Q: The target is an ANTAR domain-containing protein from Modestobacter.

Target sequence: MTEDFEAAWRQALADSRAQLESAHEHTRSLQRALISNRRIGIATGILMVQHTLTDREAFDYLVQVSQQHNRKVADIAEDVIYTGHLPDPPA

Starting antibody Fv, numbered sequentially along each chain: VH: EVQLQQSGAELVRAGSSVKMSCKASGYTFTSYELNWVKQRPGQGLEWIGYILPLIDVAKYNEKFKGKTTLTVDKSSSTAYMQLRSLTSEDSAVYFCAREERQGGVLSFGYWGQGTTLTVSS VL: DIQMTQTTSSLSASLGDRVTISCRASQDIYKYLNWYQQKPDGTVKLLIYYASNLQSGVPSRFSGSGSGTDYSLTISNLEQEDIATYFCQQKYGFLITFGGGTKLEIK

A: All structures and binding effects here are computed, and none has been measured.

Q: The first candidate has heavy-chain R101L and L106P, in CDR-H3. R101 hydrogen-bonds to target Y61 and rests on H85, while L106 lies against target Q50. What happens?

A: The modelled interface deteriorates sharply. Leucine keeps the H85 contact but cannot make the hydrogen bond, and proline loses Q50. Two backbone hydrogen bonds elsewhere also disappear, so the loop may have shifted.

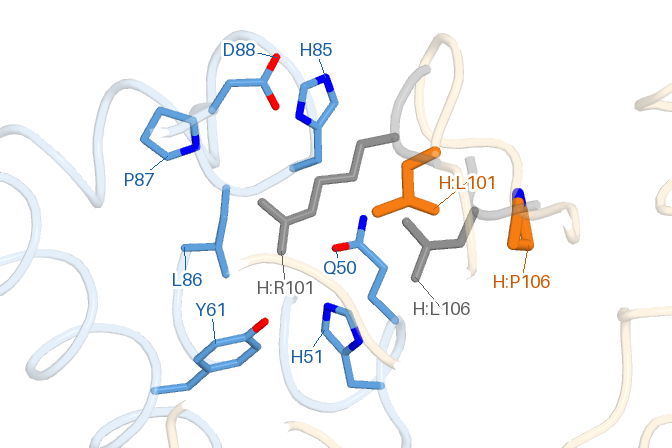
Heavy-chain R101L and L106P near target Q50, Y61 and H85, with old side chains gray, new ones orange and target residues blue. The close-ups each come from a single predicted structure, whose polar contacts are dashed; the discussion ignores those that don't recur across predictions.

Q: What about heavy-chain R101N with Y50R? In CDR-H2, Y50 hydrogen-bonds to the backbone of target H51.

A: This candidate is predicted to bind more weakly. Arginine keeps that bond and adds one to target T52, while asparagine trades target Y61 for the G84 backbone. The same two backbone bonds vanish, which may offset the gains.

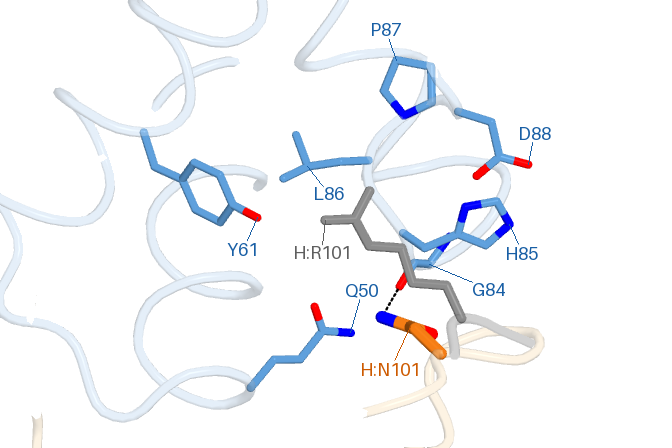
Heavy-chain R101N near target Y61, G84 and H85.

Q: Next come heavy-chain S31Y, L52E and E99N. S31 hydrogen-bonds to target Y61 and Q68 and touches P89, L52 leans on Y61, and E99 grazes H51 and Y61.

A: Predicted binding is far weaker, with no reliable placement of the antibody. Crowding by tyrosine or a charge against the target's aromatic ring could be responsible, but the substitutions cannot be separated.

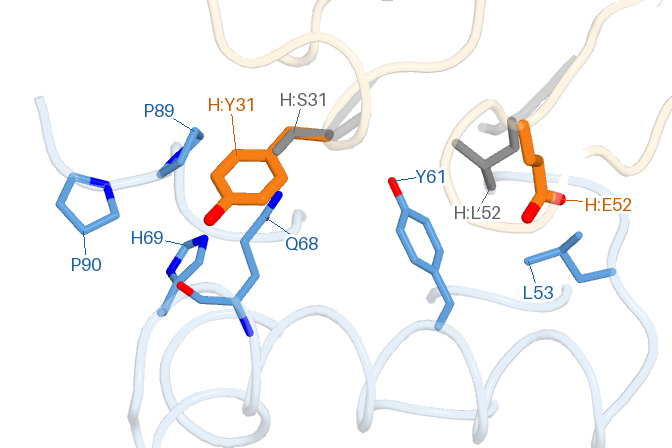
Heavy-chain S31Y and L52E overlaid on the earlier pose, near target Y61, Q68 and P89.

Q: And heavy-chain E99Q, E100K and Q102T? Beyond E99's faint contacts, Q102 just brushes target H85, and E100 has no lasting partner.

A: The modelled interface deteriorates. None of the new residues gains a firm contact, and heavy-chain S31 and I55 lose some of theirs. Removing two negative charges and adding a positive one may disturb CDR-H3 indirectly.

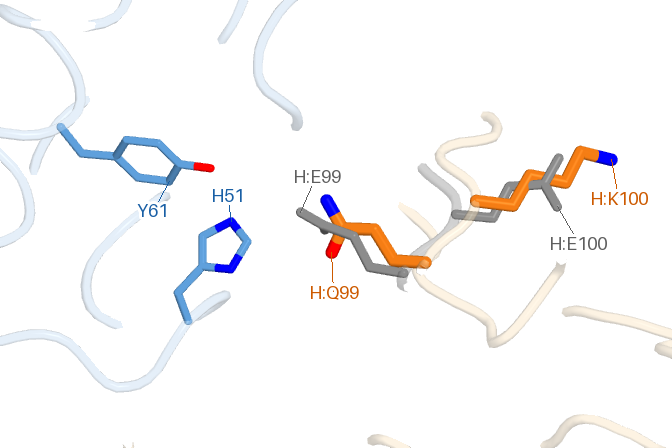
Heavy-chain E99Q and E100K, with target H51 and Y61.

Q: Suppose we take heavy-chain Y32W and I55E. Y32 hydrogen-bonds to target D88 and rests on P89, while I55 nestles among target L53, E57, D60, Y61 and Q64.

A: The candidate is predicted to bind much more weakly, and its position becomes uncertain. Glutamate would put negative charge beside two acidic target residues, a plausible cause, though losing the tyrosine hydroxyl could matter too.

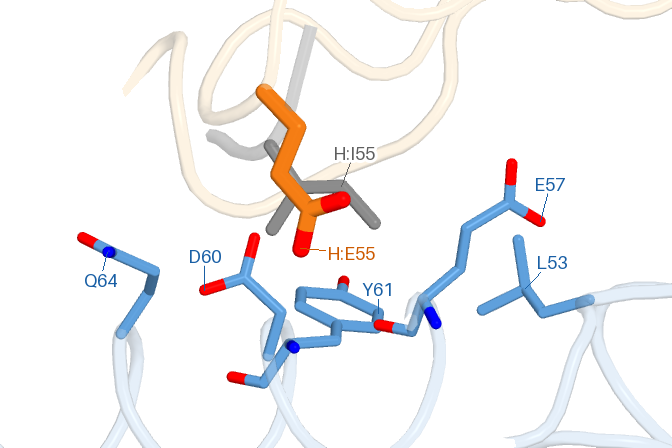
Heavy-chain I55E overlaid on the earlier pose, among target L53, E57, D60, Y61 and Q64.

Q: How does heavy-chain S31V fare with L52E? Both original residues contact target Y61, and S31 also bonds to Q68.

A: The modelled interface deteriorates severely, leaving no trustworthy arrangement. Both candidates with L52E fare this way, suggesting that target Y61 prefers a nonpolar neighbour, but both also remove the serine hydroxyl.

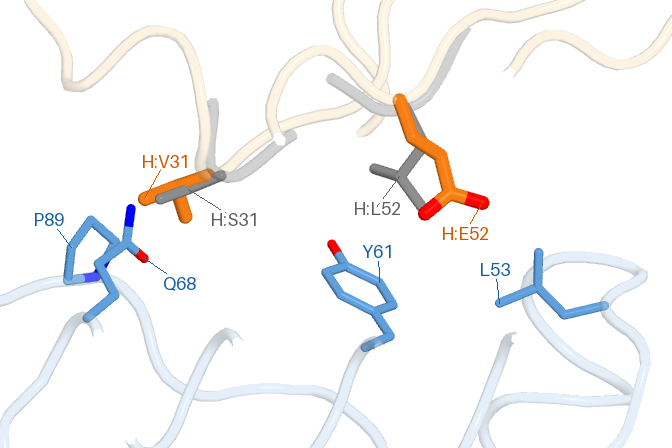
Heavy-chain S31V and L52E overlaid on the earlier pose, near target L53, Y61 and Q68.

Q: Now heavy-chain G104L with light-chain Y30S. The glycine's backbone hydrogen-bonds to target Q50 and T83, and the tyrosine makes no stable contact.

A: This one is predicted to bind more tightly and becomes the current lead. Leucine keeps the Q50 bond, gives up T83 and lies against target G84, while heavy-chain R101 gains a bond to the target P87 backbone. Added packing may help, though the light-chain change could contribute.

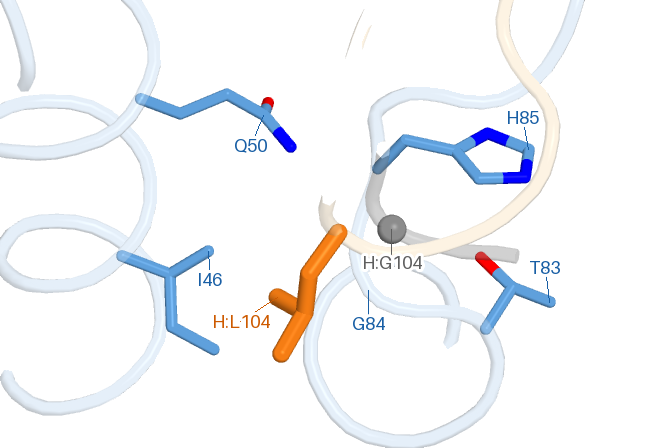
Heavy-chain G104L near target Q50, T83 and G84.

Q: What do heavy-chain K59S and E99N do? K59 forms a salt bridge with target E57, and E99 sits at the fringe of target H51 and Y61.

A: Predicted binding falls far below the current lead's, with no dependable pose. Serine cannot replace the salt bridge. However, every candidate altering E99 has lost ground, so that residue may have a structural role.

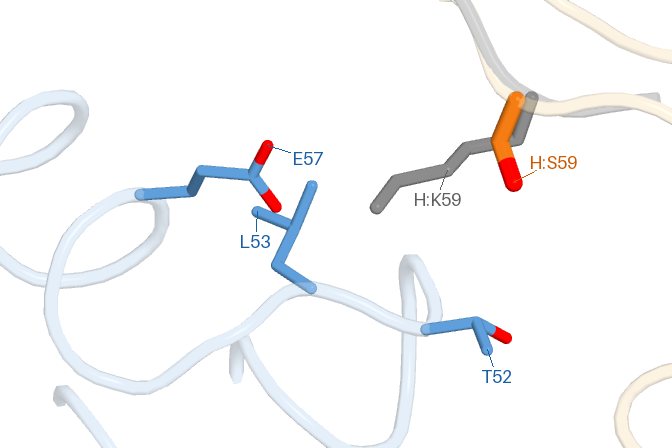
Heavy-chain K59S near target T52, L53 and E57.

Q: Consider heavy-chain I55L, in the patch around target Y61, with light-chain F94H, where phenylalanine touches target T52.

A: The modelled interface is about as good, so the current lead stays. Leucine keeps target D60, Y61 and Q64 but loses L53 and E57, and histidine still meets T52. Similar size and shape probably suffice here.

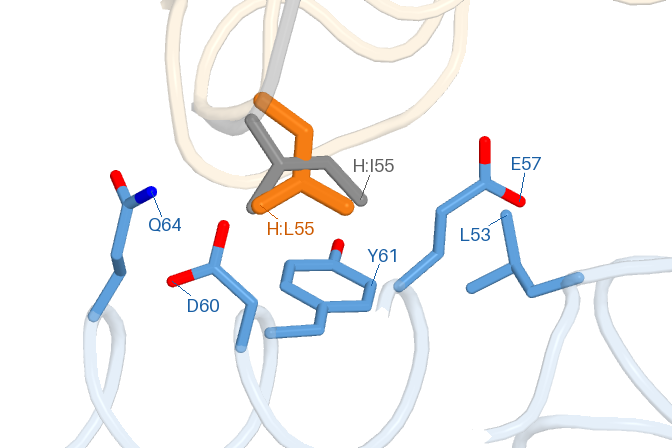
Heavy-chain I55L among target L53, E57, D60, Y61 and Q64.

Q: Then heavy-chain Y50Q, R101L and L104N? Y50 bonds to the target H51 backbone, R101 spans target Y61 and H85 through P87, and L104 meets Q50 and G84.

A: Much weaker binding is predicted, and the antibody finds no convincing position. Three contact sites change at once, although the poor showing of every R101 replacement suggests that arginine's long side chain matters.

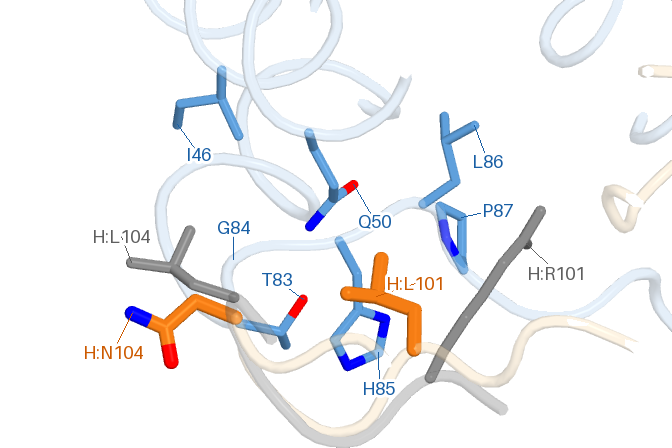
Heavy-chain R101L and L104N overlaid on the earlier pose, near target Q50, G84 and H85.

Q: How about heavy-chain T30S and Q102I? T30 hydrogen-bonds to target Q68, and Q102 skims target H85.

A: The modelled interface improves, and both substitutions enter the current lead. Serine only grazes Q68, isoleucine still skims H85, and heavy-chain L54 loses target V65. The contacts do not explain the gain.

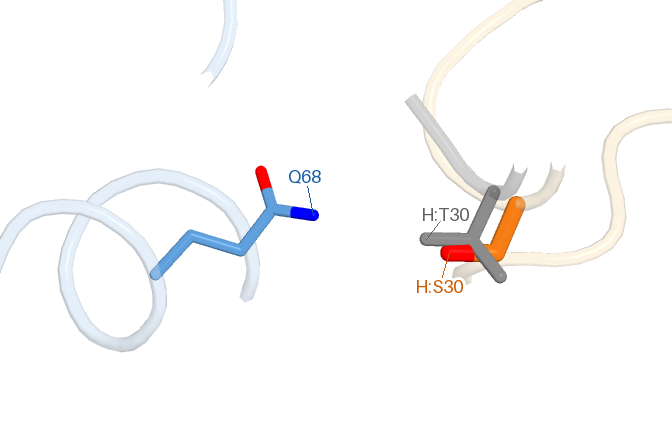
Heavy-chain T30S beside target Q68.

Q: Next is heavy-chain T28F with light-chain K91Y. T28 rests on target P89, and in the current lead K91 hydrogen-bonds to target T52.

A: This candidate is predicted to bind far more weakly. Phenylalanine still touches P89, but heavy-chain S31 and Y32 no longer do, and the new tyrosine has no stable partner. The bulky ring may displace its neighbours, and the lost T52 bond may add to the cost.

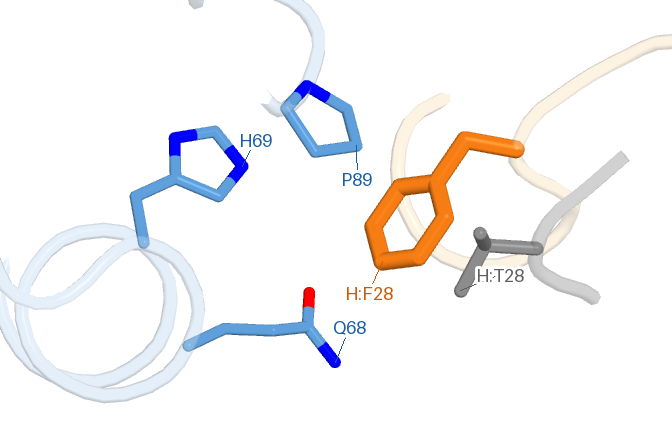
Heavy-chain T28F near target Q68, H69 and P89.

Q: What follows from heavy-chain Y50H, E100S and F108L? Y50 lies against target H51 and bonds to its backbone, while the other two make no lasting contact.

A: Tighter binding is predicted, making this the current lead. Histidine keeps both H51 interactions. Heavy-chain S30, L52 and L54 gain target Q68, H51 and V65 respectively, although R101 loses its bonds to target Y61 and P87. A smaller ring may allow a closer fit, or the CDR-H3 changes may act indirectly.

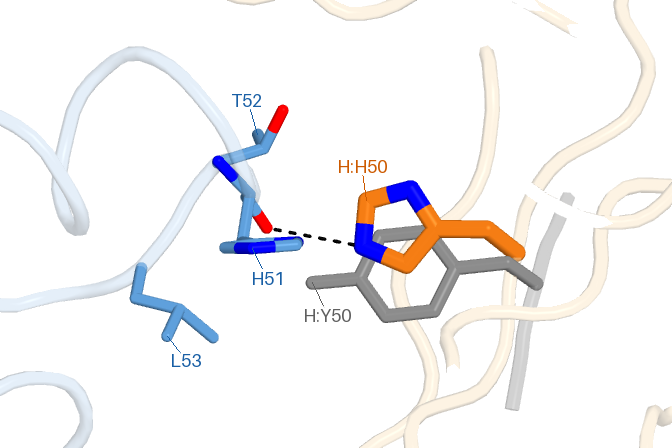
Heavy-chain Y50H beside target H51, T52 and L53.

Q: And heavy-chain L104I with light-chain Y92E? L104 contacts target Q50 and G84, and Y92 brushes target V49.

A: Predicted binding is essentially unchanged, and neither substitution is kept. Isoleucine reproduces leucine's contacts, and glutamate remains peripheral, which probably explains the tolerance.

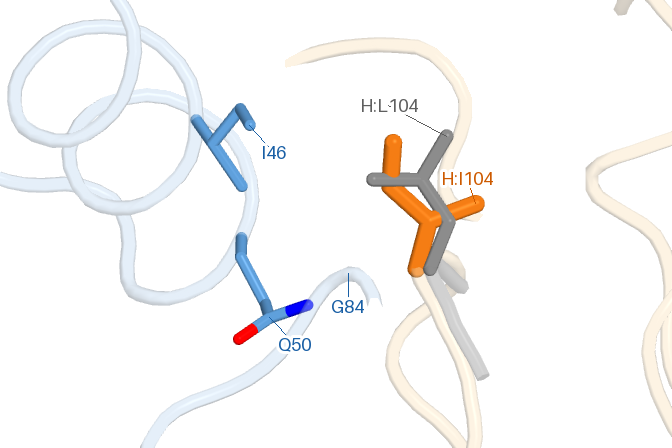
Heavy-chain L104I near target I46, Q50 and G84.

Q: Take heavy-chain S100K, I102T and L104G. S100 has no steady partner, I102 grazes target H85, and L104 holds target Q50 and G84.

A: The modelled interface holds about level, so the current lead stands. Glycine swaps those contacts for a backbone bond to target T83, and light-chain K91 loses its bond to target T52. Leucine therefore looks dispensable here. K100 and T102 also appeared with E99Q, so their tolerance now casts suspicion on that substitution.

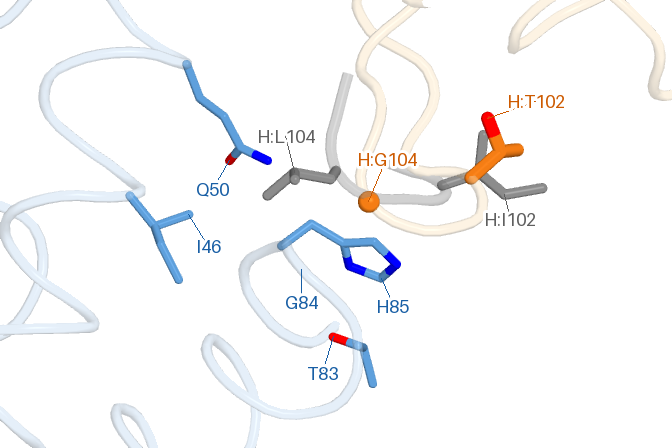
Heavy-chain L104G and I102T near target Q50, T83, G84 and H85.

Q: What of heavy-chain T28F with Y32K? Both original residues touch target P89, and Y32 hydrogen-bonds to target D88.

A: The modelled interface deteriorates. Lysine forms a salt bridge with D88 but leaves P89. Phenylalanine touches P89 and target Q68, while heavy-chain S30 and S31 lose their Q68 bonds. Again the ring may be crowding CDR-H1.

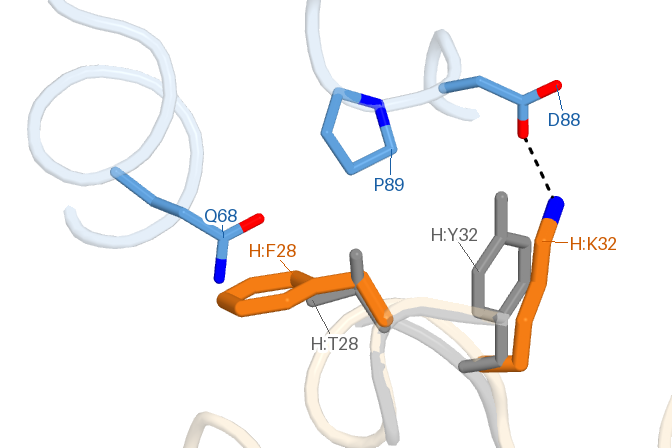
Heavy-chain T28F and Y32K near target Q68, D88 and P89.

Q: Consider heavy-chain E33Q and L54K with light-chain F94Y. E33 hydrogen-bonds to target H51, L54 lies across target Y61, Q64, V65 and Q68, and F94 meets target V49 and T52.

A: It is predicted to bind much more weakly, with no credible docking arrangement. Burying lysine in leucine's place could be costly, but the other substitutions may share the blame.

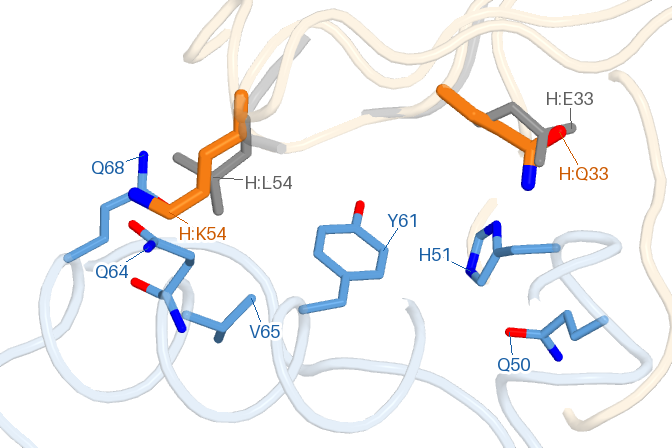
Heavy-chain L54K and E33Q overlaid on the earlier pose, near target H51, Y61, Q64 and V65.

Q: Which design comes out best overall?

A: The current lead, with heavy-chain T30S, Y50H, E100S, Q102I, G104L and F108L, plus light-chain Y30S. It is confidently modelled and predicted to bind far more tightly than the starting antibody.

Final sequence: VH: EVQLQQSGAELVRAGSSVKMSCKASGYTFSSYELNWVKQRPGQGLEWIGHILPLIDVAKYNEKFKGKTTLTVDKSSSTAYMQLRSLTSEDSAVYFCARESRIGLVLSLGYWGQGTTLTVSS VL: DIQMTQTTSSLSASLGDRVTISCRASQDISKYLNWYQQKPDGTVKLLIYYASNLQSGVPSRFSGSGSGTDYSLTISNLEQEDIATYFCQQKYGFLITFGGGTKLEIK

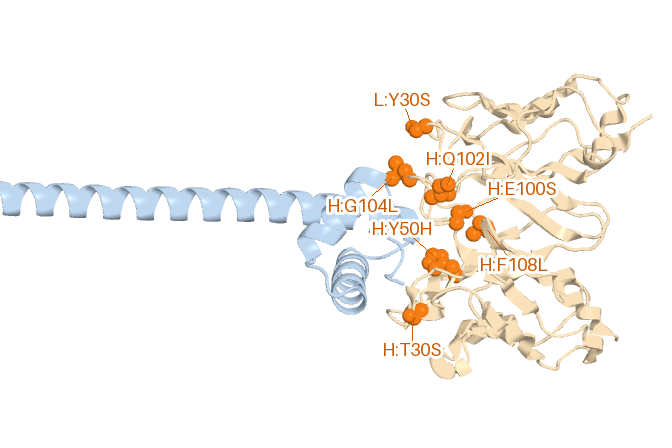
The whole final complex, with the target pale blue, the antibody pale orange and changed side chains as orange spheres.

Q: What does this target want from a binder?

A: The predictions favor nonpolar side chains at heavy-chain 52, 54 and 55 around target Y61, with heavy-chain K59 pairing with target E57. They favor small heavy-chain residues at 28, 30 and 31 along target Q68 and P89, with hydroxyls to bond Q68, and heavy-chain Y32 against target D88 and P89.

Target H51 suits heavy-chain E33 and H50, and target H85 suits heavy-chain R101. Heavy-chain L106 covers target Q50, while light-chain K91 and a ring at 94 meet target T52. Heavy-chain 104 accepts leucine, isoleucine or glycine.

The predictions disfavor charges at heavy-chain 52, 54 and 55, bulk at 28, proline at 106, and replacing E99, K59 or R101. Since every candidate combines substitutions, each of these preferences remains an inference.